Side-chain choices in a nanobody against an Amanita muscaria DRBM protein

The starting nanobody met its target, a DRBM domain-containing protein from Amanita muscaria, with both loops and framework. Every structure here was computed, and every effect on binding is a prediction, not a measurement.

Target sequence: MSGPNSPSQELHNYVGRLRLGDLKWEDVDKRIENNRHLWTSIVEINGTTYGKGQGPTKTEARDNAAQQALKALDTL

Starting nanobody: QVQLQESGGGLVQPGGSLRLSCAASGDISRFDVMGWYRQSPGKQRELVATIANNGNTLHVYSVKGRFTISRENAKNAWYLQMNSLKPEDTGVYYCHAFSSSSGHSWGQGTQVTVSS

Backbone model:
Amino acid sequence: MSGPNSPSQELHNYVGRLRLGDLKWEDVDKRIENNRHLWTSIVEINGTTYGKGQGPTKTEARDNAAQQALKALDTL
Amino acid sequence: QVQLQESGGGLVQPGGSLRLSCAASGDISRFDVMGWYRQSPGKQRELVATIANNGNTLHVYSVKGRFTISRENAKNAWYLQMNSLKPEDTGVYYCHAFSSSSGHSWGQGTQVTVSS
């Protein structure tokens, strides 16, 4: 587990603090070899995609998508 | 590597207007997000506004209704129209672009000073 703010939480806080608009997630689970899962998550702000991420769990996919969005919007 | 160059900064009285321009050396249709950031003395750089590939805009709360981001793909440029300027808007303004395939591009900055 990372520190107290995951990338998803950081993005949520950032969007709220700056009143950027509605934050929405789309998550897709796909089974792959040996009954493993590949999650793909897309994060949108006001209907525009700002990040896409993948991982073995929904949480990891969302965190990777959020990290991409933060890079596009917040370079800190 | 696309280069970005700001222009249009300057000194203006409170209530005045400025229009910032960002010229890119390449095709801006390849960017996912284009934007403007500002940095006041002693503070971290902060977001001002973005415009996405599809034309949707985001403006931070403190500039909504006063600043408007726009773009001209044919000129490989985007703009920040700044109206009703306040001393709090003083800072160095940077244009910025992001592509998921090529990362971040930044301009060198243009000074905006709003002096009472």

Numbering runs sequentially along each chain. CDR1 and CDR2 lay against the target's strand residues Ile45, Thr48 and Tyr50, while CDR3 met its helical Lys71 and Ala72. The framework reached target Tyr14, Leu18, Arg19 and Leu20 on one side, and Leu73 and Thr75 on the other. Each step mutated the best nanobody so far, the incumbent, and was compared with it.

Step 1. S100F replaced a CDR3 serine that had no lasting contact with the target. Predicted affinity rose sharply, and this became the incumbent. Phe100 lay against target Thr49, Tyr50, Gly51 and Gln68, probably covering surface that serine was too small to reach. In the framework, Arg45 gained a salt bridge to target Asp74, while Leu47 lost target Tyr14 and Leu18.

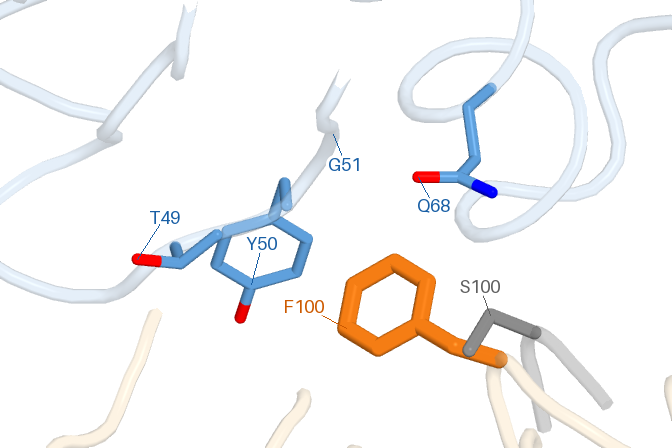
S100F beside target Thr49, Tyr50, Gly51 and Gln68, with the old side chain gray, the new one orange and target residues blue. These views use one predicted model apiece and draw its polar contacts as dashes; a bond that most other predictions lack is treated as absent in the text.

Step 2. H59I+F98Y changed a CDR2 histidine that grazed target Arg19 and Leu20, and a CDR3 phenylalanine resting on target Ala72. The variant ranked higher, and both mutations were kept. Ile59 remained peripheral, Tyr98 still met Ala72, and the nanobody's Lys64 lost its hydrogen bond to the target's Arg19 backbone. These contacts did not explain the gain.

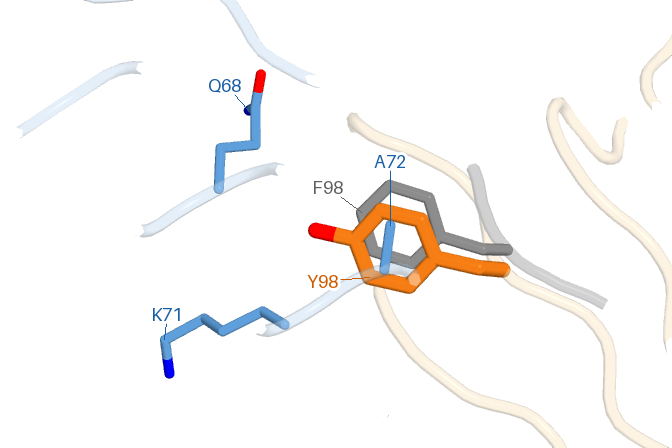
F98Y near target Gln68, Lys71 and Ala72.

Step 3. L58S+Y98N altered a CDR2 leucine nestled among target Leu20, Ile45, Asn46 and Tyr50, along with the tyrosine on Ala72. The modelled interaction got much weaker. Ser58 kept Leu20 and hydrogen-bonded to Asn46 but lost the other two, while Asn98 still touched Ala72. Shrinking either side chain could have cost buried surface.

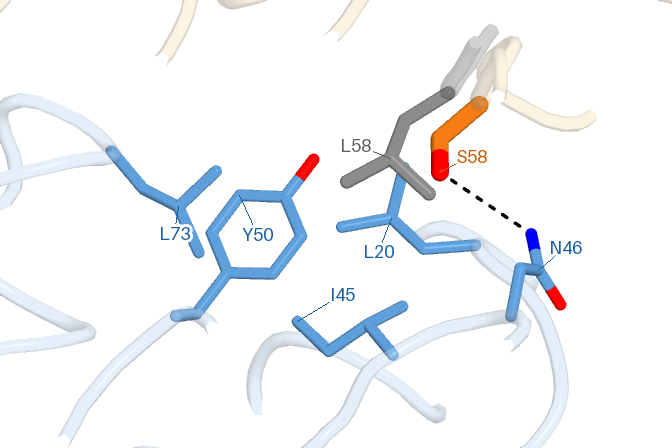
L58S among target Leu20, Ile45, Asn46, Tyr50 and Leu73.

Step 4. Y98F+F100S restored two starting residues, where the rings had met target Ala72 and target Tyr50 and Gln68, respectively. Predicted affinity fell. Phe98 touched Lys71 and Ala72, but Ser100 held no stable contact. Given step 1, losing the ring at 100 was the likelier cause.

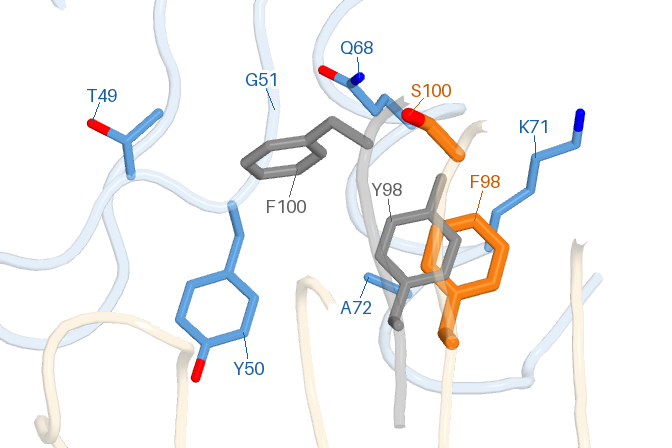
Y98F+F100S with target Tyr50, Gln68, Lys71 and Ala72.

Step 5. N54G removed a CDR2 side chain from a residue hydrogen-bonded to target Thr48. The ranking hardly moved, and the incumbent stayed. Gly54 made no persistent contact, so the bond seemed to be worth little, perhaps because water could replace it.

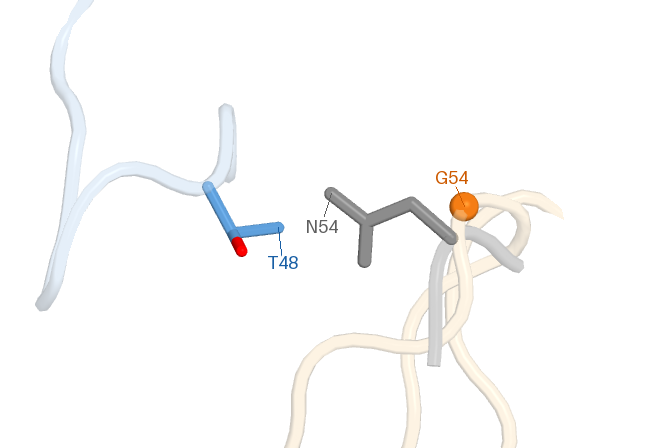
N54G next to target Thr48.

Step 6. V33I+T50A+L58N changed three nanobody residues around target Tyr50: Val33 leaned on it, Thr50 hydrogen-bonded to it, and Leu58 touched it along with Leu20, Ile45 and Asn46. The modelled interaction got stronger, and all three were carried forward. Ile33 stayed against the tyrosine, while Ala50 only brushed it. Asn58 touched Leu20 and Tyr50 and hydrogen-bonded to Tyr50 and the Ile45 backbone, apparently taking over the threonine's polar role. The nanobody's His104 also gained target Ala72. No single mutation could be credited.

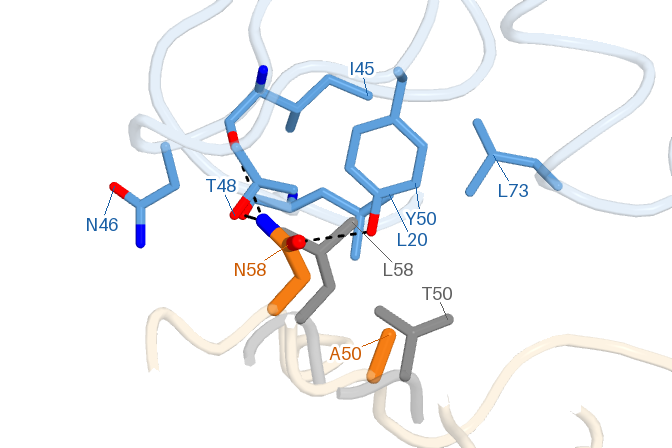
L58N+T50A with target Leu20, Ile45, Asn46, Thr48 and Tyr50.

Step 7. N54H+Y98R replaced an asparagine that now just skimmed target Gly47, and the tyrosine on target Ala72. This pair ranked far lower. No reliable binding geometry emerged. Since position 54 had tolerated glycine, suspicion fell on Arg98, a positive charge near target Lys71, though it was not tested alone.

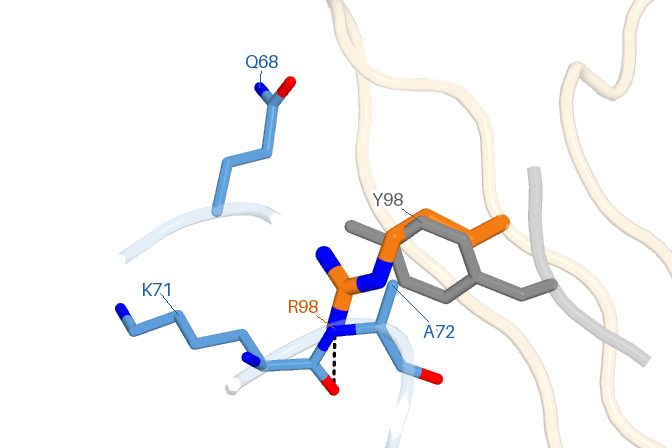
Y98R near target Gln68, Lys71 and Ala72.

Step 8. Y98F+F100Y took a hydroxyl from the ring on target Ala72 and added one to the ring on target Tyr50 and Gln68. Predicted affinity dropped steeply. Yet both rings kept their partners, and Tyr100 added hydrogen bonds to the target backbone at Thr49 and Tyr50. The contacts left the loss unexplained, although burying that hydroxyl may have cost more than its bonds repaid.

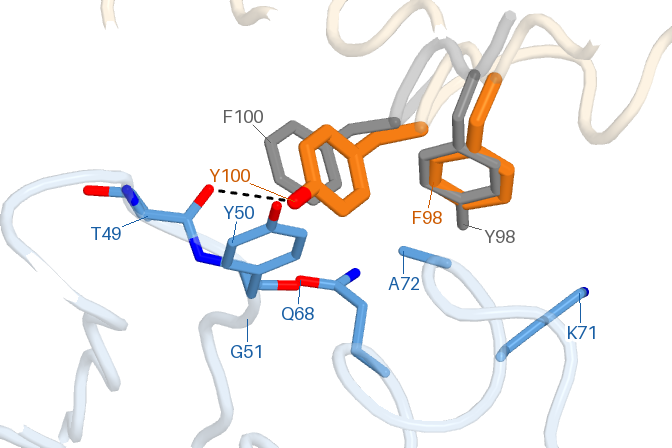
Y98F+F100Y with target Thr49, Tyr50, Gln68 and Ala72.

Step 9. A52H+N56Y+Y98E changed an alanine against target Thr48, an asparagine bonded to the target's Gly47 backbone, and the tyrosine on Ala72. The variant ranked much lower. Its placement was too uncertain to assign contacts. Two larger side chains may have crowded CDR2, or glutamate may have been a poor neighbor for Ala72.

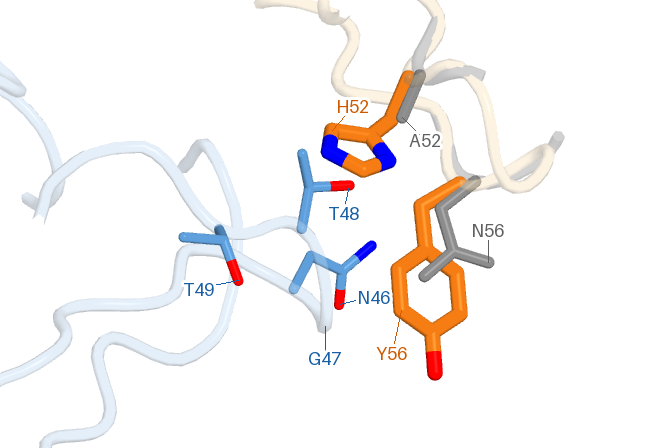
A52H+N56Y laid onto the earlier design's pose, beside target Asn46, Gly47, Thr48 and Thr49.

Step 10. N54L put leucine in place of the asparagine at the fringe of target Gly47. Predicted affinity was essentially unchanged, and the mutation was not kept. Leu54 found no regular partner. As with glycine, this suggested a position largely outside the interface.

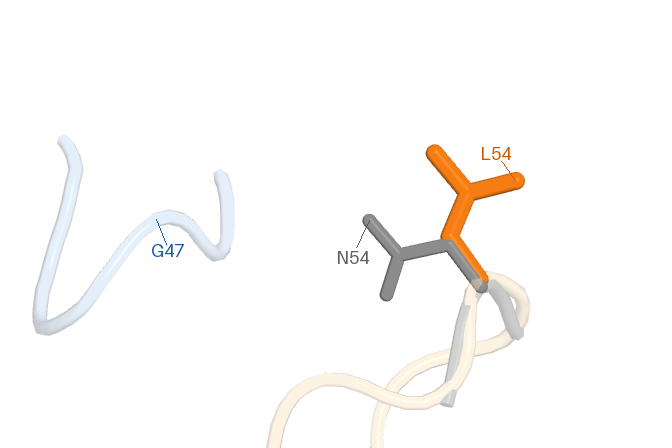
N54L next to target Gly47.

Step 11. T57N+N58E altered a threonine with a backbone hydrogen bond to target Asn46, and the asparagine bonded to target Ile45 and Tyr50. The modelled interaction weakened greatly, and the complex could not be placed with confidence. Glu58 would bring charge beside target Leu20 and cannot donate a side-chain hydrogen bond, but Asn57 may have contributed too.

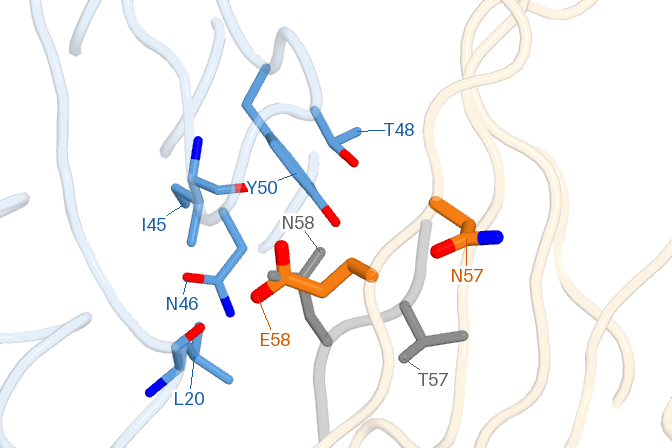
T57N+N58E with target Leu20, Ile45, Asn46, Thr48 and Tyr50.

Step 12. N56D exchanged the amide of the asparagine bonded to the target's Gly47 backbone for a carboxylate. Predicted affinity fell a long way. Asp56 only skirted target Asn46, Gly47 and Thr48, and a new bond from the nanobody's Asn58 to Asn46 did not compensate. The loop probably needed a hydrogen-bond donor here, since its backbone carbonyls would repel aspartate.

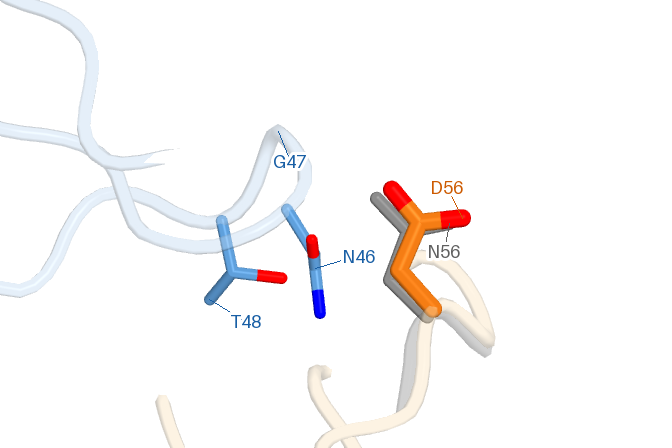
N56D beside target Asn46, Gly47 and Thr48.

Step 13. I59K+Y98R replaced an isoleucine in light contact with target Arg19 and Leu20, and the tyrosine on Ala72. The design ranked far below the incumbent and had no dependable pose. Each new positive charge would sit near one on the target, Arg19 or Lys71. Arg98 had now appeared in two large losses, though always with another mutation.

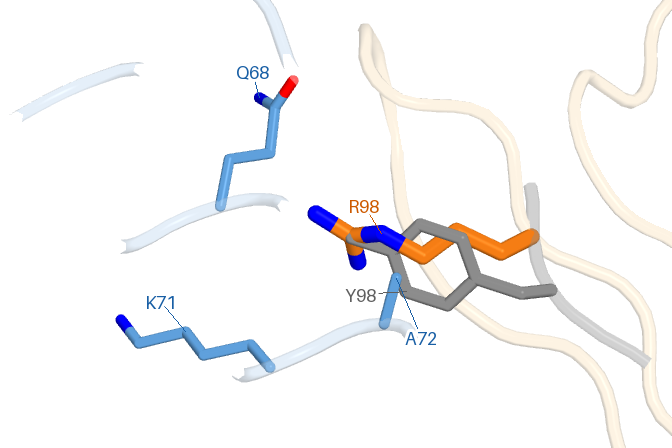
Y98R with target Gln68, Lys71 and Ala72.

Step 14. I33N made a polar residue of the CDR1 isoleucine lying against target Tyr50. The modelled interaction got weaker. Asn33 still touched the ring, but the nanobody's Asn58 lost both its packing and its hydrogen bond there. A nonpolar residue at 33 therefore seemed to help organize the whole cluster around Tyr50.

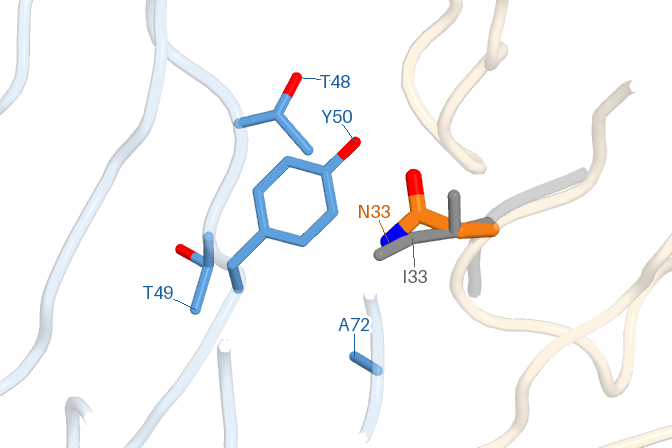
I33N with target Thr48, Thr49, Tyr50 and Ala72.

Step 15. Y98D changed only the tyrosine resting on target Ala72. Predicted affinity plunged, and no trustworthy arrangement of the complex was found. With arginine and glutamate also present in large losses, the site seemed to need an uncharged ring covering Ala72 more than a partner for nearby Lys71.

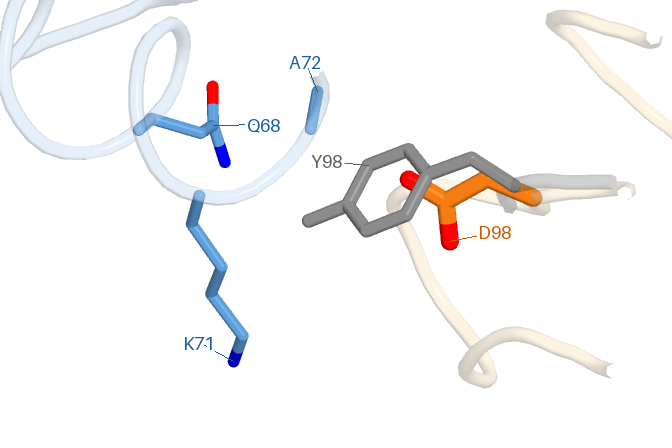
Y98D laid onto the earlier design's pose, near target Gln68, Lys71 and Ala72.

Step 16. N58S shortened the asparagine that touched target Leu20 and bonded to Ile45 and Tyr50. It ranked about level with the incumbent, which was retained. Ser58 kept Leu20 and hydrogen-bonded to Asn46, while the nanobody's Asn56 gained a bond to that residue's backbone. One polar network apparently substituted for another. This pointed to Y98N as the main cost in step 3, although the surrounding residues had since changed.

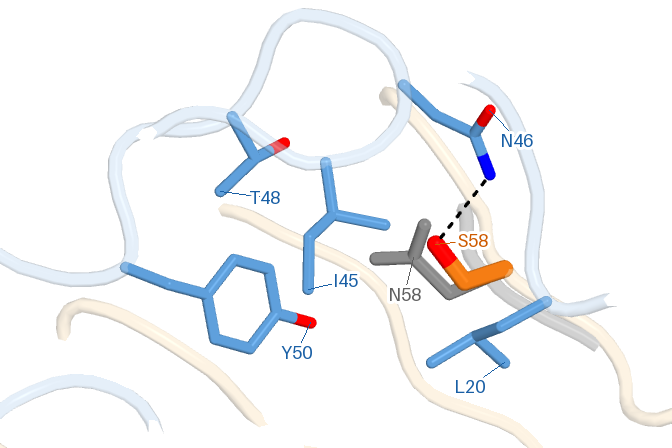
N58S among target Leu20, Ile45, Asn46, Thr48 and Tyr50.

Step 17. N58H+F100L altered the same asparagine and the phenylalanine against target Tyr50 and Gln68. The modelled interaction became far weaker, with no well-defined pose. Histidine may have fitted poorly between target Leu20 and Tyr50, and leucine lacked the flat aromatic face, but the two effects could not be separated.

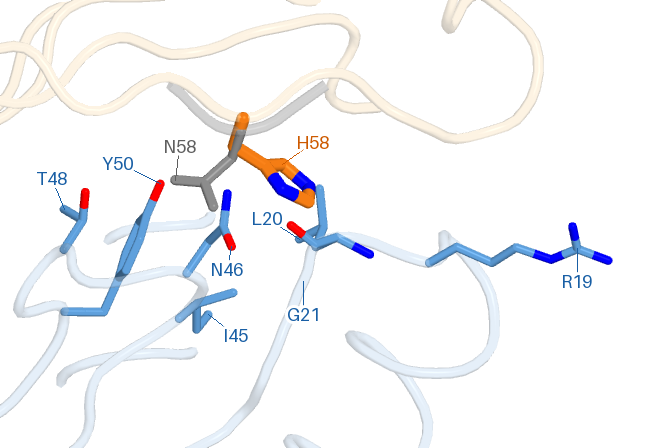
N58H laid onto the earlier design's pose, among target Leu20, Ile45, Asn46 and Tyr50.

The best design was the incumbent from step 6, carrying V33I+T50A+L58N+H59I+F98Y+S100F. It ranked far above the start, with a confidently predicted interface.

Final nanobody: QVQLQESGGGLVQPGGSLRLSCAASGDISRFDIMGWYRQSPGKQRELVAAIANNGNTNIVYSVKGRFTISRENAKNAWYLQMNSLKPEDTGVYYCHAYSFSSGHSWGQGTQVTVSS

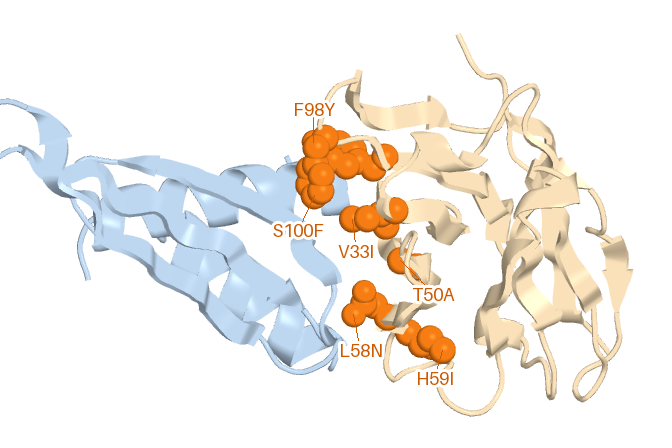
The final complex, with the target pale blue, the nanobody pale orange and side chains that differ from the start as orange spheres.

The predictions favored surrounding target Tyr50 with phenylalanine at nanobody position 100, a nonpolar residue such as isoleucine at 33, and, alongside Ala50, a small neutral hydrogen-bonding residue at 58, either asparagine or serine. They also favored an aromatic ring at 98 over target Ala72, and asparagine at 56 for the target's Gly47 backbone. Position 54 was tolerant. The framework, left unmutated, flanked these contacts, with Tyr37 and Arg45 engaging target Leu73 and Asp74, and Leu47, Val60 and Tyr61 covering target Leu18 to Leu20.

The clearest things to avoid were aspartate at 56 or 98, asparagine at 33 and serine at 100. Other charges at 58, 59 or 98, bulky residues at 52 and 56, histidine at 58, and tyrosine or leucine at 100 were also disfavored, but only as parts of combinations.